Shaping a nanobody against a BetI-type repressor domain

The target is a Streptomycetaceae protein containing a BetI-type transcriptional repressor C-terminal domain, and the sequence here may cover only one domain. The site is mostly helical and mixes aromatic and aliphatic side chains with charged ones. The binder is a nanobody of 120 residues.

Target sequence: MLSRQVPARERLDAFVDLYLPDGHRDPRWTLWLEVWNRSTTADDETRVRQRELELAWHRDLVALLAEGISRGEFRAVDADRFAVRTRALLDGFGTYLVVGLPGIDREQVLGHVGEHLDTSLLPASSI

Starting nanobody: QVQLQESGGGLVQAGGSLRLSCAASGSDINFLVMGWYRQAPGKQRELVAHSVSESNTDYADSVKGRFTISRDNAKNTVYLQMNSLKPEDTAVYYCNAKEASPGRRGDDYWGQGTQVTVSS

Here is the predicted structure of the unmutated complex.
């Protein structure tokens, strides 16, 4: 039986699902937002620790994007810059979910992120 | 890399009080969601209380008003003050820590547990 390769786009869906909060008052995400709030009054050690956690997620996303680009599954974008933008989008929607913003649920957020990835990352027909 | 050491368990009569402590090492609890779980014989482990921060806490309905979770960030320690104890509170109590992170990147950390026995 031939093995199936998991498309890079599907691995992005798994990354997004892992990154986003479960919903309102997700404890890890709630503390993460509180750490951000502290950053303007925090000592250097606290800011370094926060940055290390952010970089770990960033590196995982960049590696995933770079593999999809090298396999021709994604457009040849700047993976580092695309990851910065994608994480900003995930952080924004994650915040909406954690605070319980009315009219926003997890299914809708996944739809919004998916449309962004499809339109920004999948190969254009003109090339 | 995070290590958690519980203490303060023991035998106490119904209506009494106990204070559990959980000393953390390997990471600053300012970056950890700290919690207490308990497991009675033959039952699943259940959340008792968690502290996202000093002012952000939540409790299981069965202990609300009787138990208080608190933290001392300078000592890197979290506490569970248990008042008005009932025989139903008899269990092994475990300290838990979760790293602050978007999503589920980090592992949970657990202490070895401390026995609380409430006699009638």
């Amino acid at each position: 039986m031939l093995s199936r390769q998991v498309p890079a786009r599907e691995r992005l869906d798994a990354f997004v699902d892992l990154y986003l909060p479960d919903g309102h008052r997700d404890p890890r995400w709630t503390l993460w937002l509180e750490v951000w709030n502290r950053s303007t009054t925090a000592d250097d050690e606290t800011r370094v620790r926060q940055r290390e956690l952010e970089l770990a997620w960033h590196r995982d996303l960049v590696a995933l994007l770079a593999e999809g680009i090298s396999r021709g599954e994604f457009r040849a974008v700047d993976a580092d810059r695309f990851a910065v933008r994608t994480r900003a989008l995930l952080d924004g929607f994650g915040t909406y979910l954690v605070v319980g913003l009315p009219g926003i649920d997890r299914e809708q957020v996944l739809g919004h992120v998916g449309e962004h990835l499809d339109t920004s990352l999948l190969p254009a027909s003109s090339i | 890399q995070v290590q958690l050491q519980e203490s303060g368990g023991g035998l106490v009569q119904a209506g009494g009080s106990l204070r559990l402590s959980c000393a953390a090492s390997g990471s600053d609890i300012n970056f950890l969601v700290m919690g207490w779980y308990r497991q009675a014989p033959g039952k699943q482990r259940e959340l008792v209380a968690h502290s996202v921060s000093e002012s952000n806490t939540d409790y299981a309905d069965s202990v609300k008003g009787r138990f208080t979770i608190s933290r001392d960030n300078a000592k890197n320690t979290v506490y569970l003050q248990m008042n008005s104890l009932k025989p139903e509170d008899t269990a092994v109590y475990y300290c838990n820590a979760k790293e602050a992170s978007p999503g589920r990147r980090g592992d949970d950390y657990w202490g070895q547990g401390t026995q609380v026995t409430v006699s009638s």

All structures and binding effects here are computed, and only experiments could confirm them. Numbering runs sequentially along each chain, not by an antibody scheme. Labels such as R38 always mean target residues, while binder residues are given by position.

Step 1. We begin with N to D at position 30 in CDR1, whose backbone hydrogen-bonds to R38, and A to V at position 100 in CDR3, which rests on L31. Together they favorably shift predicted binding, and both are carried forward. The aspartate keeps the backbone bond, while valine also reaches W32 and L53. Fuller hydrophobic packing or an acid near R38 could be responsible.

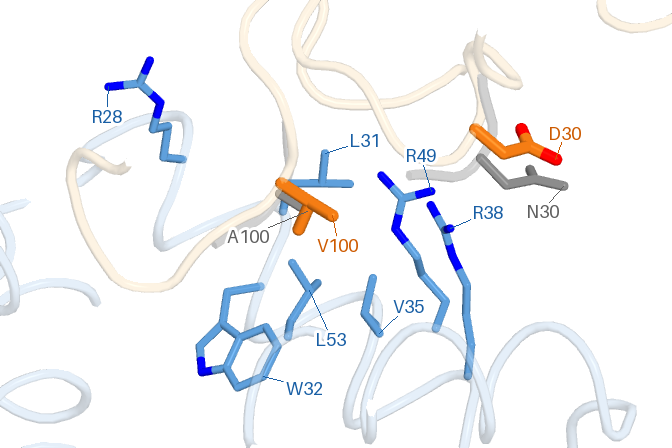
N to D at position 30 and A to V at position 100 near target L31, W32, R38 and L53, with old side chains gray, new ones orange and target residues blue. Each close-up shows one of several predicted models, with close polar atoms joined by dashes; the discussion ignores those that don't recur across predictions.

Step 2. F to L at position 31 replaces a ring lying against V35, T46 and R49. R to M at position 104 replaces an arginine that contacts L18 and forms salt bridges with D17 and D22. In the model, this variant performs far worse than the best design so far, and it is dropped. Leucine only grazes the target, and methionine keeps L18 but loses the salt bridges. Either loss could matter.

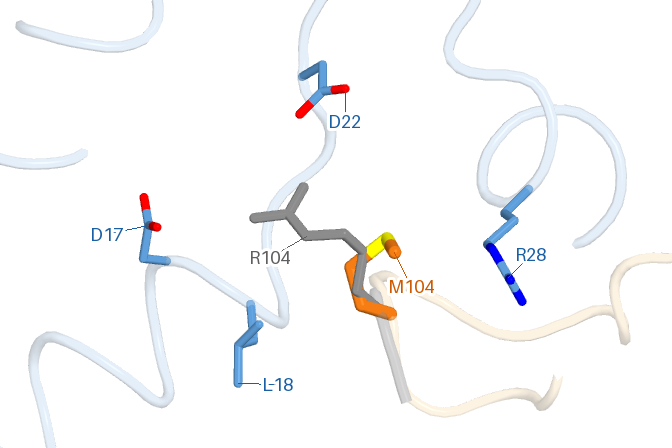
R to M at position 104, with target D17, L18 and D22.

Step 3. D to W at position 28 removes an acid close to the like-charged E45. R to Y at position 105 removes an arginine that touches A56 and W57 and pairs with D60. The binder is now predicted to bind less avidly, so neither stays. Tryptophan lies against E45 and R49, while tyrosine turns toward L18 and R28. Leaving the D60 patch may cost more than relieving the repulsion gains.

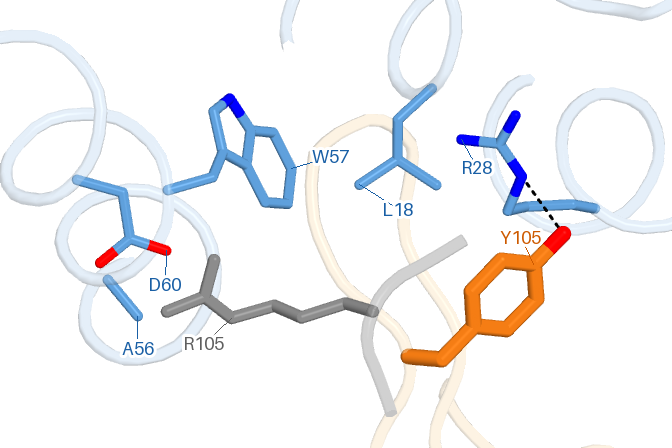
R to Y at position 105, with target L18, R28, A56, W57 and D60.

Step 4. S to Y at position 101 replaces a small side chain hydrogen-bonded to W57. If it is introduced, binding is expected to weaken, so serine stays. Tyrosine meets A56, W57 and D60, but the neighboring proline at position 102 loses its contact with Y19 and its backbone bond to W29. The bulky ring probably displaces the loop.

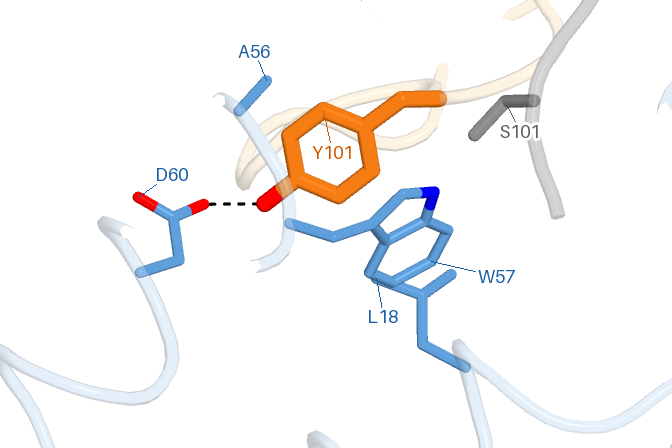
S to Y at position 101, with target A56, W57 and D60.

Step 5. V to W at position 33 alters a contact with P27 and L31. P to S at position 102 alters a residue nestled among Y19, W29, W32 and W57. It would seem that the pair leaves predicted affinity lower, and it is set aside. Tryptophan loses L31, and serine trades packing against W57 for a hydrogen bond. Both may fit these nonpolar surfaces less snugly.

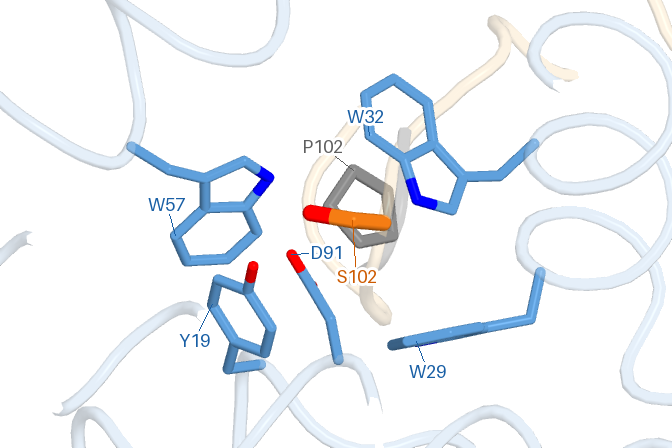
P to S at position 102, with target Y19, W29, W32 and W57.

Step 6. N to D at position 56 in CDR2 changes a hydrogen-bond partner of E34. R to Y at position 104 changes the arginine that holds D17, L18 and D22. These substitutions unfavorably shift computed binding and are not kept. The aspartate pairs with R25, but tyrosine gives up the arginine's partners for R28, a plausible source of the loss.

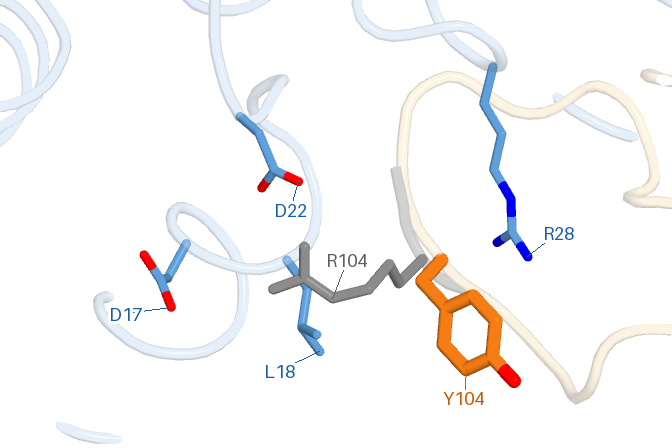
R to Y at position 104, with target D17, L18, D22 and R28.

Step 7. V to F at position 33 enlarges the side chain against P27 and L31, and D to N at position 108 neutralizes a salt-bridge partner of R28. The modelled variant fares far worse than the best design so far and is discarded. Its placement on the target is too uncertain for contacts to be read. Crowding and the lost charge are both possible causes.

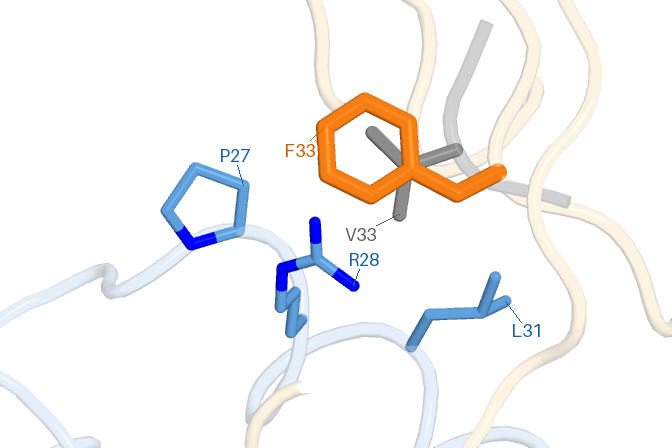
V to F at position 33, with target P27, R28 and L31.

Step 8. D to Y at position 30 replaces the residue whose backbone bonds to R38. By the prediction, the binder may well bind less avidly, so aspartate remains. Tyrosine lies against V35, R38 and T46, but the backbone bond disappears. A small polar residue seems to suit the spot beside R38 better than a broad ring.

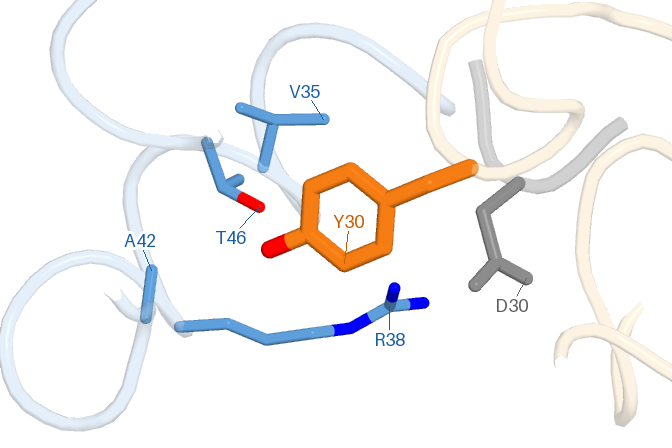
D to Y at position 30, with target V35, R38 and T46.

Step 9. V to I at position 52 extends a side chain touching P27, T30 and L31. G to S at position 106 changes a residue that just brushes R28. With both introduced, binding is expected to improve, and they join the best design so far. Their partners are unchanged, so the contacts do not explain the gain. Isoleucine might fill its space better, or serine might steady the loop.

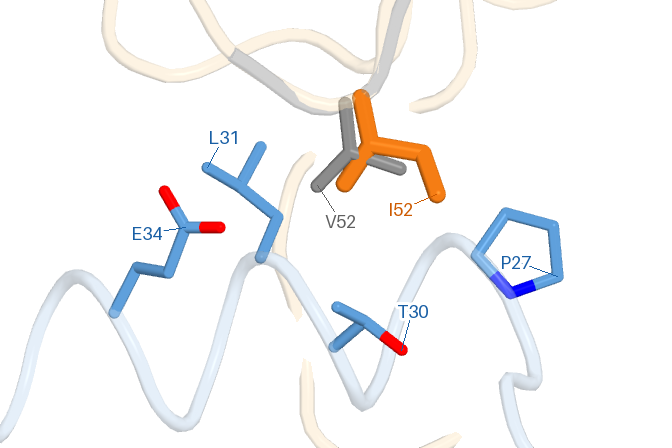
V to I at position 52, with target P27, T30 and L31.

Step 10. K to E at position 98 reverses the charge of a side chain lying against R28. Predicted affinity comes out lower, and lysine is retained. Glutamate keeps the contact and even adds a salt bridge to R28, so the contacts offer no explanation. An attractive charge pair does not guarantee a gain.

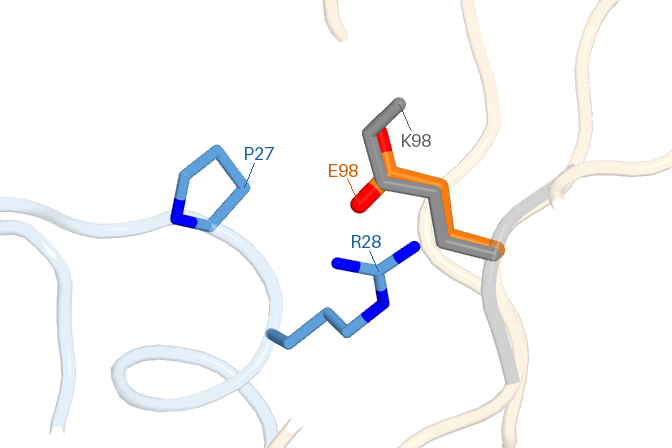
K to E at position 98, with target P27 and R28.

Step 11. N to D at position 56 now comes alone, again replacing the hydrogen-bond partner of E34. It leaves computed binding about where it was and is not adopted. A salt bridge to R25 appears, probably offset by repulsion from E34. This suggests that the loss in step 6 came mainly from position 104.

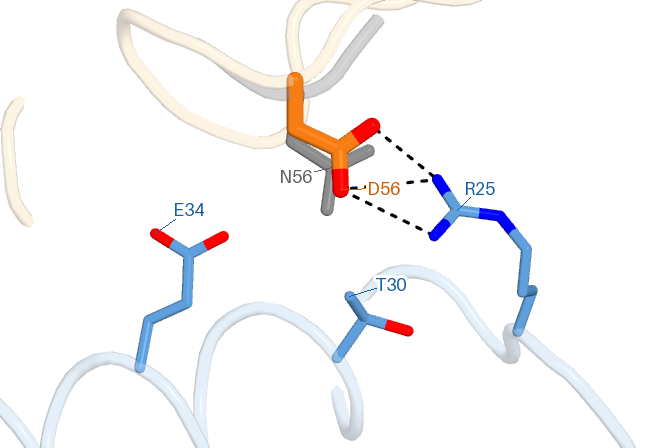
N to D at position 56, with target R25 and E34.

Step 12. R to S at position 105 shortens the side chain that lies along A56 and W57 and pairs with D60. The variant performs worse in the model than the best design so far, so arginine stays. Only a backbone bond to R28 replaces those contacts. Arginine's length and charge appear to suit this patch, consistent with step 3.

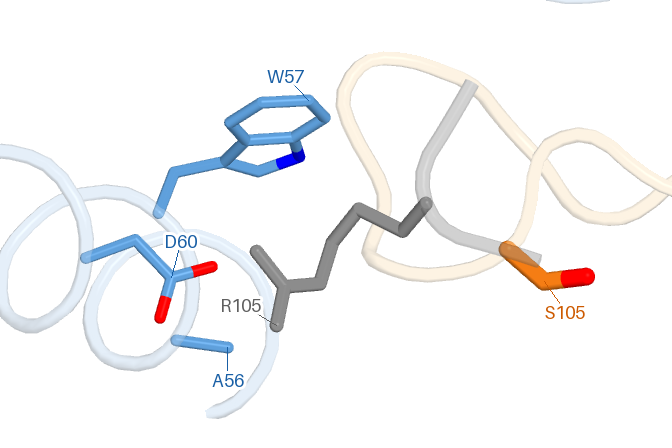
R to S at position 105, with target A56, W57 and D60.

Step 13. S to G at position 101 removes the side chain that hydrogen-bonds to W57. The binder is predicted to bind more avidly, and glycine is carried forward. It makes only glancing contact with R28 and W32, so the benefit is probably indirect. Extra room or backbone freedom may let the loop settle, which also fits the tyrosine result in step 4.

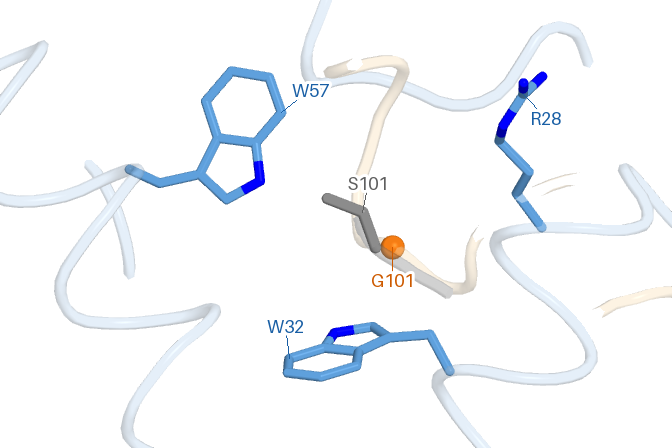
S to G at position 101, with target R28, W32 and W57.

Step 14. G to L at position 101 enlarges that lightly touching residue. G to P at position 103 replaces a glycine bonded backbone to backbone with Y19. Binding is expected to weaken sharply, and both glycines stay. Leucine reaches W32, L53 and W57, but position 102 loses W29 and W32, and the backbone bonds to L18 and Y19 vanish. Bulk, or proline's rigidity and missing amide hydrogen, may distort the loop.

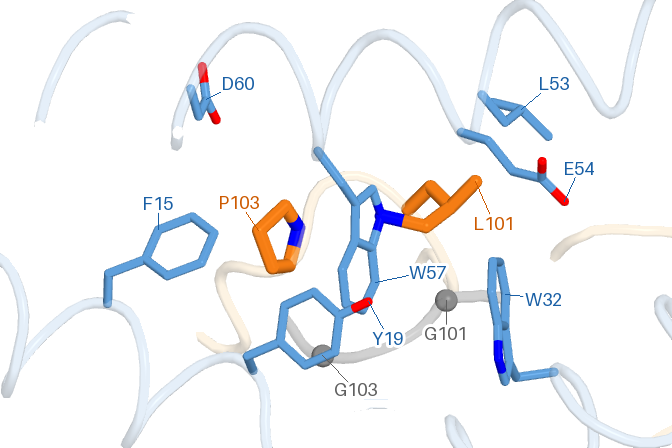
G to L at position 101 and G to P at position 103, with target Y19, W32, L53 and W57.

Step 15. L to I at position 32 changes a residue that scarcely meets L31. Predicted affinity seems to stay about where it was, and leucine is kept. Isoleucine is just as peripheral, which probably explains the indifference.

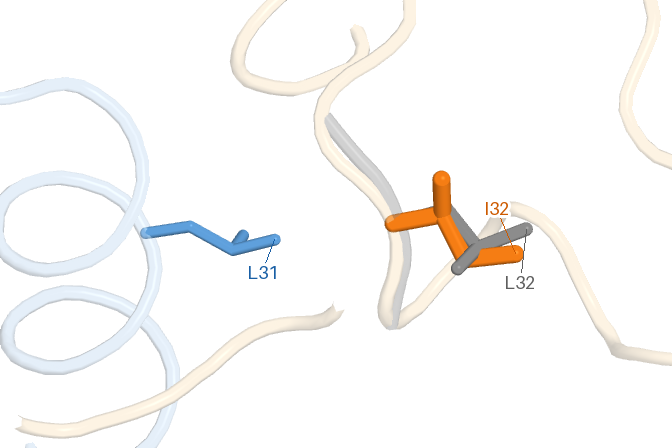
L to I at position 32, with target L31.

The best design overall is the one from step 13, predicted to bind far better than the start, with a confidently modelled interface. It carries N to D at position 30, V to I at position 52, A to V at position 100, S to G at position 101 and G to S at position 106.

Final nanobody: QVQLQESGGGLVQAGGSLRLSCAASGSDIDFLVMGWYRQAPGKQRELVAHSISESNTDYADSVKGRFTISRDNAKNTVYLQMNSLKPEDTAVYYCNAKEVGPGRRSDDYWGQGTQVTVSS

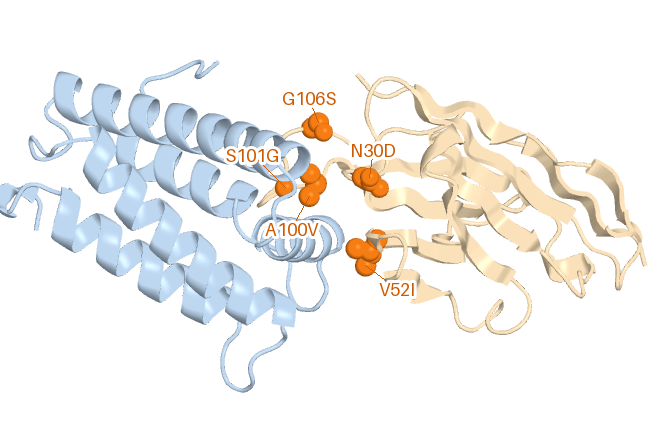
The final complex, with the target pale blue, the binder pale orange and side chains that differ from the start as orange spheres.

The predictions favor a CDR3 that fits closely into the target's aromatic cluster. Proline at position 102 sits among Y19, W29, W32 and W57, flanked by glycines, while the backbone at positions 103 and 104 bonds to Y19 and L18. Arginine at position 105 covers A56 and W57 and pairs with D60. Arginine is also favored at position 104, although its earlier salt bridges are absent from the final model.

Around L31, the favored designs place aliphatic side chains at positions 33, 52 and 100. They keep phenylalanine at position 31 against V35, T46 and R49, aspartate at position 30 beside R38, and lysine at position 98 and aspartate at position 108 beside R28. Several of these were changed only in pairs, so their individual contributions are uncertain.

The predictions argue against tyrosine at position 30 or 101, charge reversal at position 98 and loss of arginine at position 105. Less conclusively, they disfavor rings at position 33 and proline at position 103. On this target, added contacts appear to count for little when they disturb the fit of the loops.